The target is the C-terminal sorting domain of the Por secretion system from Chryseobacterium. The site is a face of beta strands with neighbouring loops, where hydrophobic side chains lie among several lysines. The binder is a nanobody of 115 residues.

Target sequence: MGTLGTSEISNEKKKKNTINIYPNPVKDILYIKSSNEVTKAEIYDTVGRVINSMGVKENTVNVSDLPKGNYLIKLFLKDKVSVQKFIKD

Starting binder: QVQLQESGGGLVQPGGSLRLSCAASGSGFADYDMGWYRQPPGKQREWVATITDDGFTFYADSVKGRFAISRDNAKNTVYLQMNDLKPEDTAVYYCNAERGLDDSWGQGTQVTVSS

Modelled complex:
């Protein structure tokens, strides 16, 4: 006897992509916690100029060479781009 | 949490222009980063543009120089001005709102660029 599932209703409301970066402020290594794989990161200054573009390795981004200040980081996922803010200490 | 409704899609000739709107309801619109995504026929959804809560803009290379994202916090609305449209811009366009762990999507509006 086959039974068809009815689980689709609760799972179709919204797809959640959760991304956190830490620590903030950061000194050397920015860690990325994400439910989806992050493959690339781009770092921008507060006037929108790209500072660095890099592949993401082990969910980390090395920011040790950045001057102290405020930055934006654009994180590339498979089907989404997320922009986060951080402070370099 | 916000709810999003896109509008402004339609049929347009190559080289033409359209402006998409995304109206938000709920609270806290000014705190969200807003974005536009598109899904071409038979393809995966792809990122188009983002505007941060404080007004920084970012664009996919394929639309840079042709599309402009903007927001009006008084009207709880984000816009996508699409100029010099090409057949490859044909897609369902989706509005996205993101704040920390919040990630909300609209229903989509169809844009068709056809000669």
């Amino acid at each position: 006897m086959g039974t068809l599932g009815t689980s689709e209703i609760s799972n179709e409301k919204k797809k959640k992509n959760t991304i956190n970066i830490y620590p903030n402020p950061v000194k050397d290594i920015l860690y990325i916690k994400s439910s989806n794989e992050v493959t690339k990161a781009e770092i921008y200054d507060t006037v929108g100029r790209v500072i660095n573009s890099m592949g993401v390795k082990e969910n980390t981004v090395n920011v040790s060479d950045l001057p102290k200040g405020n930055y934006l980081i654009k994180l590339f996922l498979k089907d989404k781009v997320s922009v986060q803010k951080f402070i370099k200490d | 949490q916000v709810q999003l409704q896109e509008s402004g899609g339609g049929l347009v000739q190559p080289g033409g222009s359209l402006r998409l709107s995304c109206a938000a309801s709920g609270s806290g619109f000014a705190d969200y980063d807003m974005g536009w995504y598109r899904q071409p026929p038979g393809k995966q959804r792809e990122w188009v543009a983002t505007i941060t809560d404080d007004g920084f803009t970012f664009y996919a290379d394929s639309v840079k120089g042709r599309f402009a994202i903007s927001r009006d916090n008084a009207k709880n609305t984000v816009y996508l001005q699409m100029n010099d449209l090409k057949p490859e811009d044909t897609a369902v366009y989706y509005c996205n709102a993101e704040r920390g762990l919040d990630d909300s999507w609209g229903q989509g509006t169809q844009v068709t660029v056809s000669s």

Numbering runs sequentially along each chain and follows no antibody scheme. Every structure and outcome here is computed, and no binding has been measured.

At the start, the binder's framework residues Tyr37 and Trp47 rest against target Lys80, Lys74 and Val81. In CDR2, Phe56 and Phe58 cover a largely nonpolar patch, while Asp53 and Asp54 pair with target Lys85. In CDR3, Glu98 and Asp103 pair with target Lys80. Each trial alters the best design so far, called the template, and is compared with it. All substitutions are in the binder.

Trial 1 puts leucine in place of Phe58, lysine in place of Tyr59 and asparagine in place of Asp103. The short version: likely worse binding. The variant has no reliable modelled position on the target. It gives up a ring lying on target Tyr44, Lys74 and Val83 and a charge paired with Lys80, and adds a lysine near target Lys74. Any of these could be responsible.

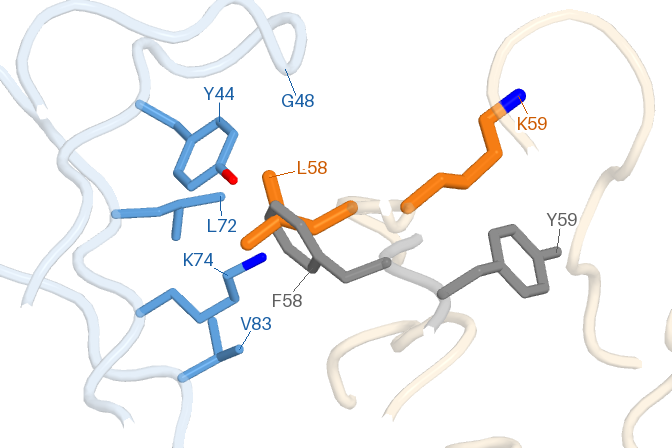
Leucine in place of Phe58 and lysine in place of Tyr59 near target Tyr44, Lys74 and Val83, with old side chains gray, new ones orange and target residues blue. In every panel, a dashed line is a polar contact in that particular model; the text follows the consensus of the predictions, so the two can differ.

In trial 2, the binder with serine in place of Ala30, tyrosine in place of Phe56 and aspartate in place of Leu101 is a stronger predicted hit than the template. Tyr56 keeps the ring's packing on target Thr46 and Leu72 and adds a hydrogen bond to the Thr46 backbone. Asp101 trades packing on target Thr18 for a glancing contact with Lys16, Ser30 makes no lasting contact, and binder Asp103 loses its bond to target Asn17. The tyrosine's new bond may help, but it is not tested alone. All three are carried forward.

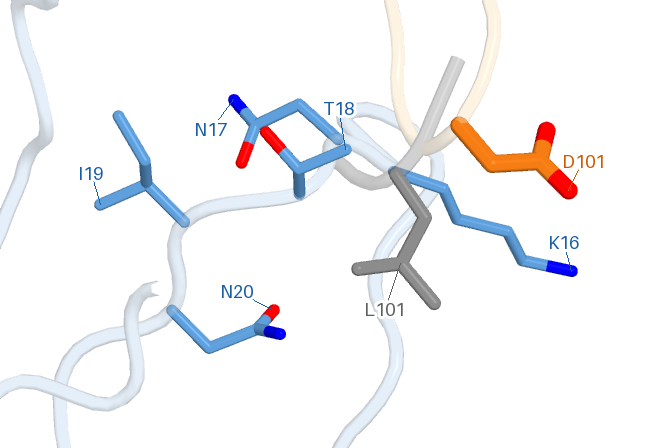
Aspartate in place of Leu101, beside target Lys16, Asn17 and Thr18.

Bearing serine in place of Asp31, asparagine in place of Phe58 and serine in place of Gly100, the binder of trial 3 is predicted to bind much less strongly. No dependable complex emerges. Asp31 and Gly100 contribute little direct contact in the template, so suspicion falls on position 58, where a small polar amide replaces a ring covering target Tyr44, Leu72, Lys74 and Val83.

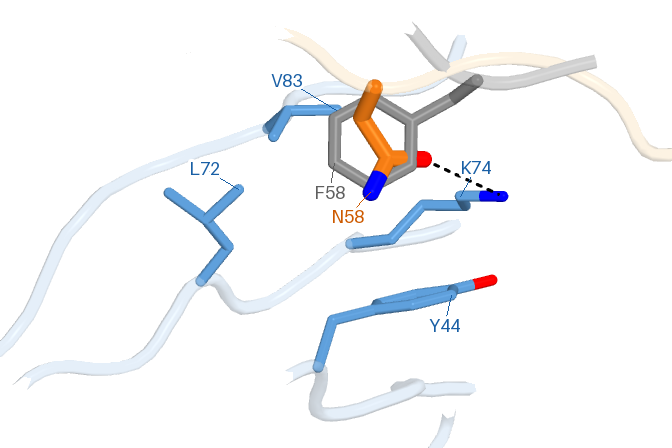
Asparagine in place of Phe58, facing target Tyr44, Leu72, Lys74 and Val83.

When introduced in trial 4, isoleucine in place of Thr57 improves predicted binding. Neither side chain at this CDR2 position touches the target consistently, so the contacts do not explain the gain. Ile57 joins the template.

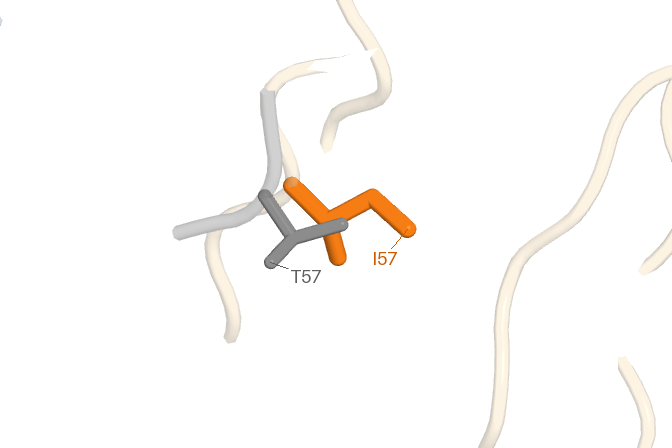
Isoleucine in place of Thr57, with no target residue close enough to draw.

Trial 5 combines serine in place of Asp53, aspartate in place of Glu98 and leucine in place of Arg99. It seems from the prediction that this variant binds far less strongly than the template. The binder shifts, and Ser53 cannot keep the salt bridge to target Lys85. Asp98 still pairs with target Lys80 but misses Ser82, and Leu99 only brushes Lys16 and Asn17. Hydrogen bonds from binder Tyr56 and Asn96 also disappear, with little to compensate.

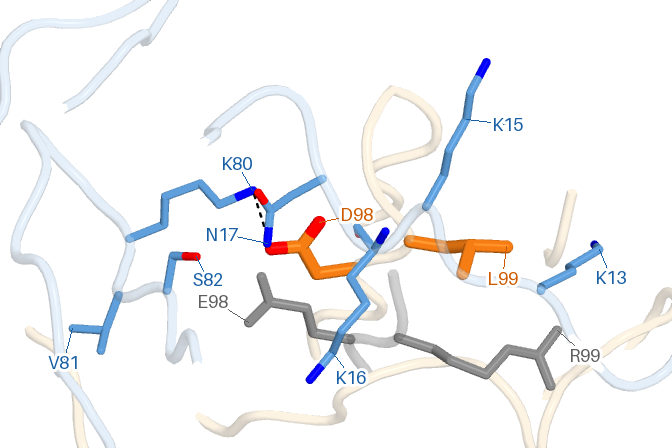
Aspartate in place of Glu98 and leucine in place of Arg99, near target Lys16, Asn17, Lys80 and Ser82.

Trial 6 uses valine in place of Phe58, again with aspartate in place of Glu98 and leucine in place of Arg99. Probably, on the model's evidence, these leave the binder binding more tightly. It shifts here too, but now Leu99 packs on target Lys15 and its backbone hydrogen-bonds to Thr18. Asp98 holds target Lys80, and Val58 retains only Tyr44. Binder Asp31 gains target Lys15 and binder Thr50 gains Val83, while the same Tyr56 and Asn96 bonds and the Asp53 salt bridge are lost.

Compare trial 5: the same CDR3 pair meets opposite outcomes depending on the accompanying CDR2 change. Perhaps the smaller valine lets CDR3 settle against the target's loop. All three substitutions enter the template, where Asp101 now hydrogen-bonds to target Thr18 and Ser35.

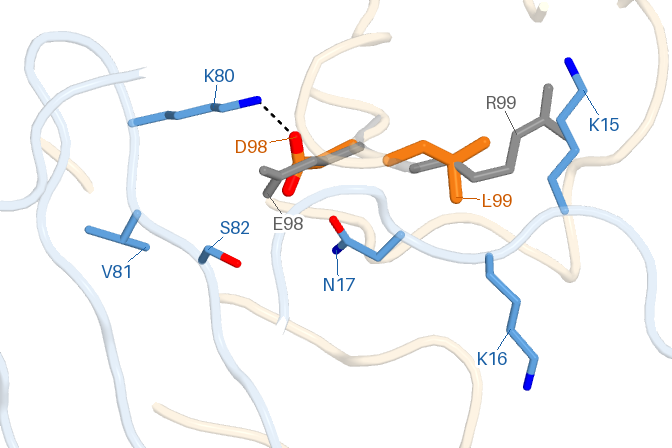
Aspartate in place of Glu98 and leucine in place of Arg99 near target Lys15 and Lys80, with the old binder laid onto the new pose.

Trial 7 brings isoleucine in place of Val58, tryptophan in place of Asp98 and threonine in place of Asp101. In short: likely much worse binding. The model cannot place this variant with confidence. Isoleucine is a modest enlargement beside target Tyr44, whereas the other changes remove two carboxylates, one paired with target Lys80 and one bonded to Thr18 and Ser35. Those are the likelier causes.

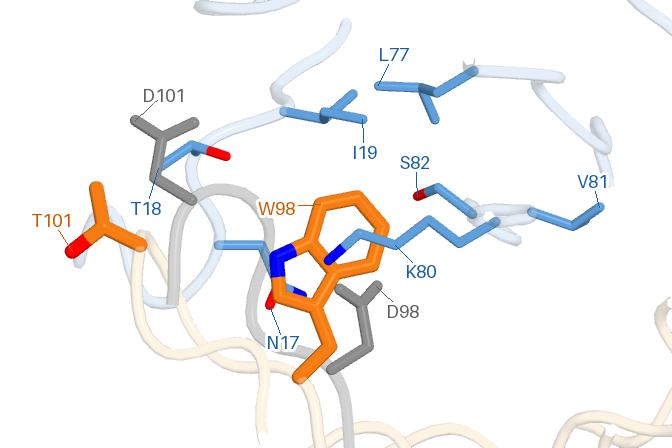
Tryptophan in place of Asp98 and threonine in place of Asp101, near target Thr18, Lys80 and Ser82.

In trial 8, the binder with arginine in place of Ser30 is a weaker predicted hit than the template. Neither residue holds on to the target, yet binder Asp31 loses its bond to the target's Lys15 backbone, and binder Thr52 and Asp98 lose packing. The effect looks indirect, possibly from adding positive charge near a lysine-rich stretch.

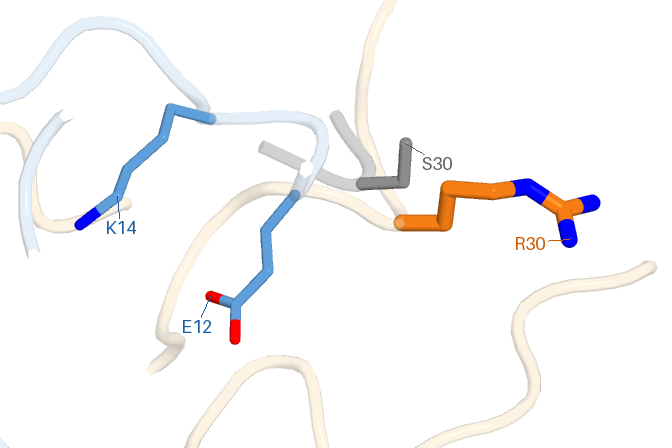
Arginine in place of Ser30, near target Glu12 and Lys14.

With glycine in place of Val58, the binder of trial 9 is expected to bind far less strongly. It finds no convincing docked arrangement. Glycine removes the side chain that meets target Tyr44 and makes the backbone more flexible, so this position can evidently shrink only so far.

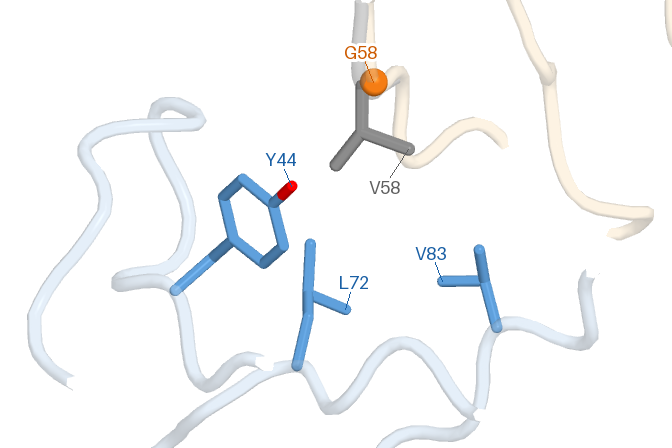
Glycine in place of Val58 near target Tyr44, Leu72 and Val83, with the variant laid onto the earlier design's pose.

Introduced alone in trial 10, asparagine in place of Asp98 greatly impairs predicted binding. The placement of the binder becomes uncertain. Asparagine is nearly the same size as aspartate but cannot form a salt bridge with target Lys80, which makes this good evidence that the charge matters.

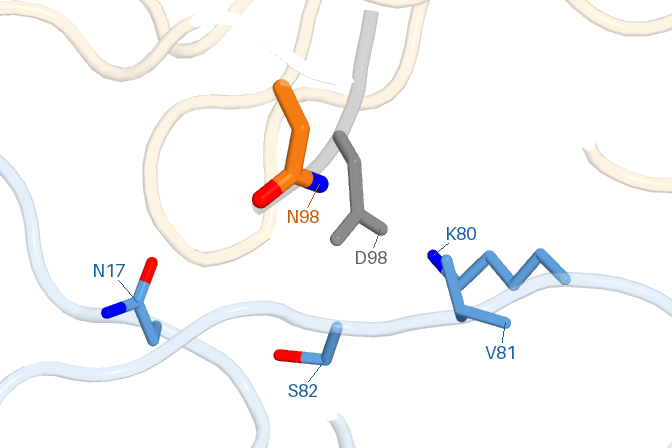
Asparagine in place of Asp98, beside target Lys80 and Ser82.

Trial 11 has phenylalanine in place of Tyr56, arginine in place of Leu99 and phenylalanine in place of Asp101. The variant seems, as modelled, to bind much less strongly than the template. No trustworthy complex remains to inspect. Position 56 keeps a ring for target Thr46 and Leu72, but a positive charge replaces the leucine on target Lys15, and Phe101 cannot make the aspartate's side-chain hydrogen bonds. Their separate effects are unknown.

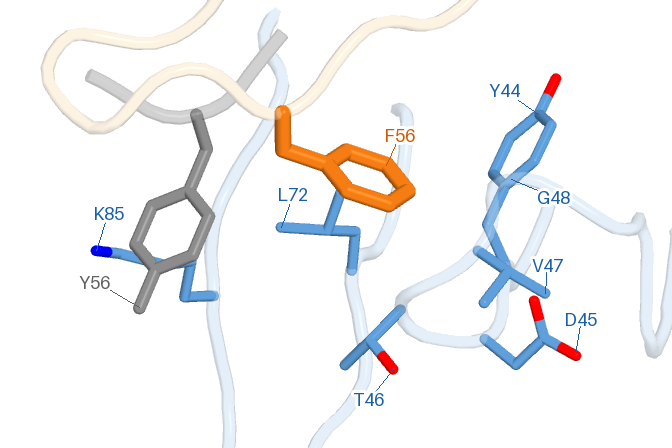
Phenylalanine in place of Tyr56, near target Thr46, Leu72 and Lys85.

Trial 12 takes alanine in place of Ser30, asparagine in place of Asp54 and arginine in place of Leu99. These probably leave the binder binding far less tightly, according to the prediction. Again its position is unresolved. Position 30 has no regular contact to lose, but Asn54 forfeits the salt bridge to target Lys85, and Arg99 brings like charge toward Lys15. Earlier templates accommodate Arg99, so any penalty may be specific to the shifted arrangement.

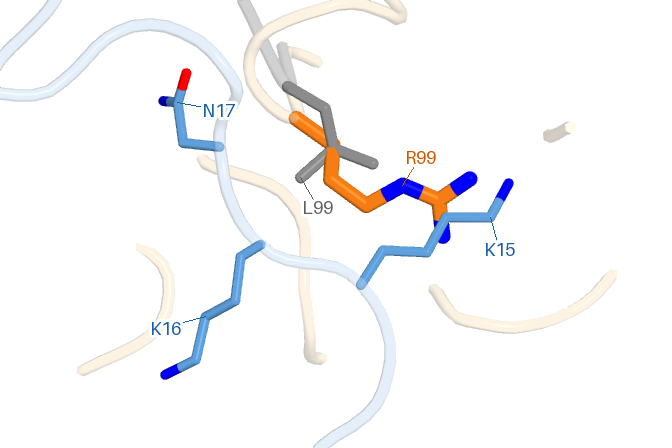
Arginine in place of Leu99 near target Lys15, Lys16 and Asn17, with the variant laid onto the earlier design's pose.

The short version for trial 13, serine in place of Asp101: likely far worse binding. Ser101 still packs on target Thr18 and makes a backbone bond to Lys16, but the hydrogen bonds to Thr18 and Ser35 vanish. Binder Leu99 also loses a backbone bond to Thr18, and binder Asp31 and Asp98 lose contacts. The aspartate appears to secure the surrounding loop as well as its own partners.

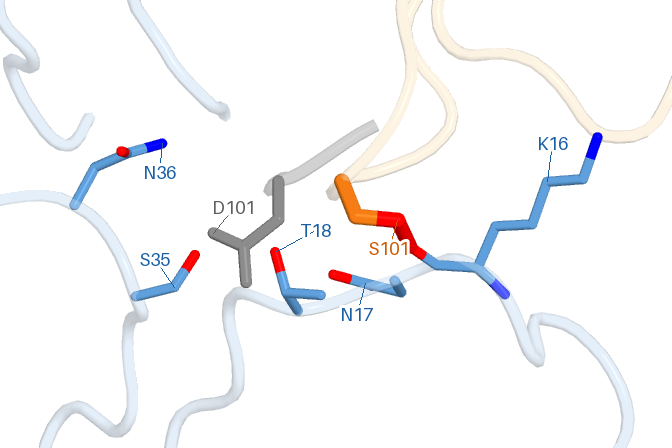
Serine in place of Asp101, near target Lys16, Thr18 and Ser35.

In trial 14, the binder with threonine in place of Ile57, glutamate in place of Asp98 and glycine in place of Leu99 is a much weaker predicted hit. Position 57 grazes target Gly48 either way. Glu98 keeps the salt bridge to target Lys80 without the packing, and Gly99 keeps the backbone bonds to Thr18 but cannot cover Lys15. Binder Asp31 and Thr52 also lose contacts, although Asp53 and Asp54 gain some with target Lys85. Salt bridges apparently do not make up for the lost fit.

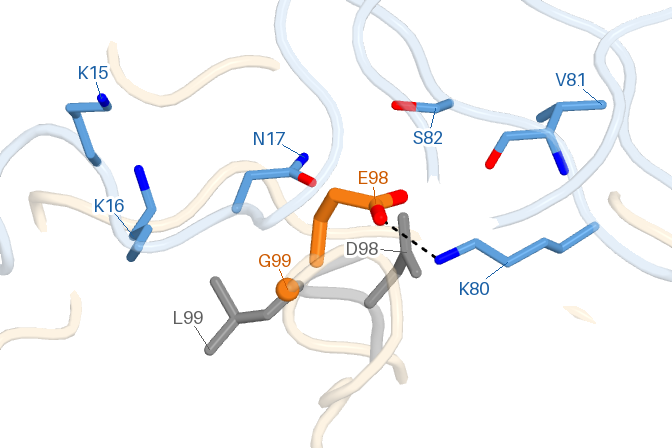
Glutamate in place of Asp98 and glycine in place of Leu99, near target Lys15 and Lys80.

Bearing leucine in place of Asp33, the binder of trial 15 is computed to bind much less strongly. It yields no credible complex. This CDR1 aspartate only skims target Asn17 and Val83, so direct contacts do not account for so large a loss.

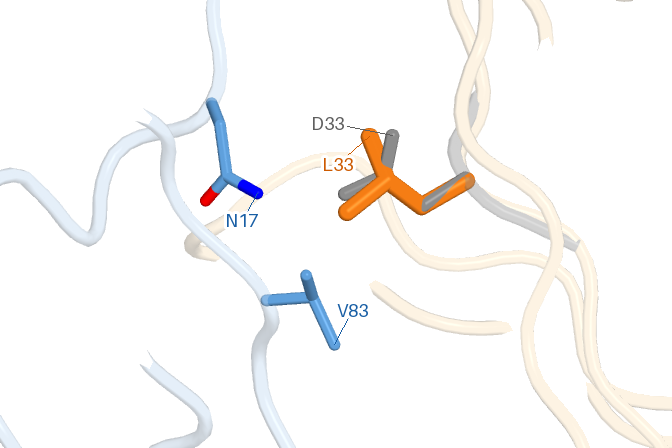
Leucine in place of Asp33 near target Asn17 and Val83, with the variant laid onto the earlier design's pose.

When introduced alone in trial 16, isoleucine in place of Val58 improves predicted binding. One more carbon lets the side chain pack on target Lys74 as well as Tyr44, and binder Asp98 gains a hydrogen bond to target Ser82. Ile58 is kept. Since trial 7 includes this substitution on the same template, its loss points to the changes at 98 and 101.

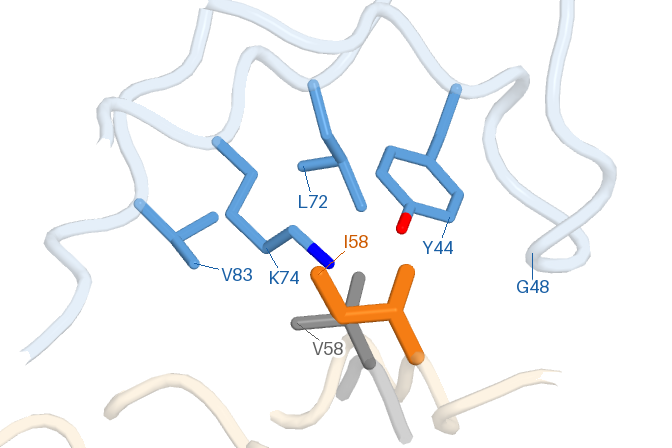
Isoleucine in place of Val58, near target Tyr44 and Lys74.

The design from trial 16 is the best overall, with a confidently modelled interface and far better predicted binding than the start. It carries Ser30, Tyr56, Ile57, Ile58, Asp98, Leu99 and Asp101.

Final binder: QVQLQESGGGLVQPGGSLRLSCAASGSGFSDYDMGWYRQPPGKQREWVATITDDGYIIYADSVKGRFAISRDNAKNTVYLQMNDLKPEDTAVYYCNADLGDDDSWGQGTQVTVSS

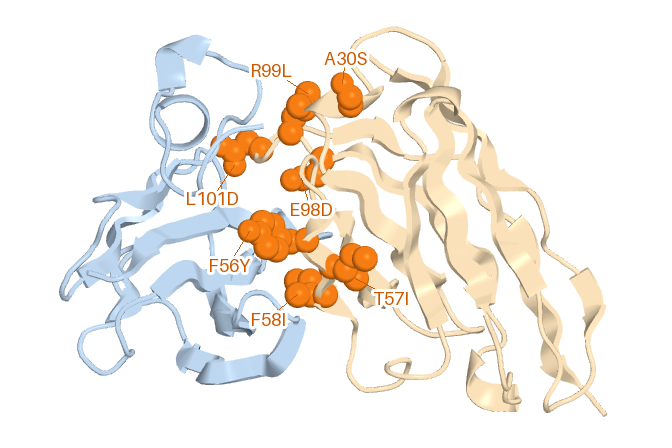
The whole final complex, with the target pale blue, the binder pale orange and side chains that differ from the start as orange spheres.

The predictions favor acidic side chains facing the target's lysines: binder Asp98 and Asp103 at Lys80, and Asp53 and Asp54 at Lys85. They favor aspartate at binder position 101, bonded in the final model to target Thr18 and the loop from Ser34 to Asn36, with Leu99 lying on Lys16 and joining Thr18 through its backbone. On the strands they favor hydrophobic cover, with an aromatic ring at 56 over target Thr46 and Leu72, isoleucine at 58 over Tyr44 and Lys74, and the framework's Tyr37 and Trp47 alongside. Ile57 and Asp33 are also preferred, for reasons the contacts leave open. What the predictions disfavor is neutralizing Asp98 or Asp101, stripping the side chain from position 58, and placing arginine at 30 or, less certainly, at 99 in this arrangement.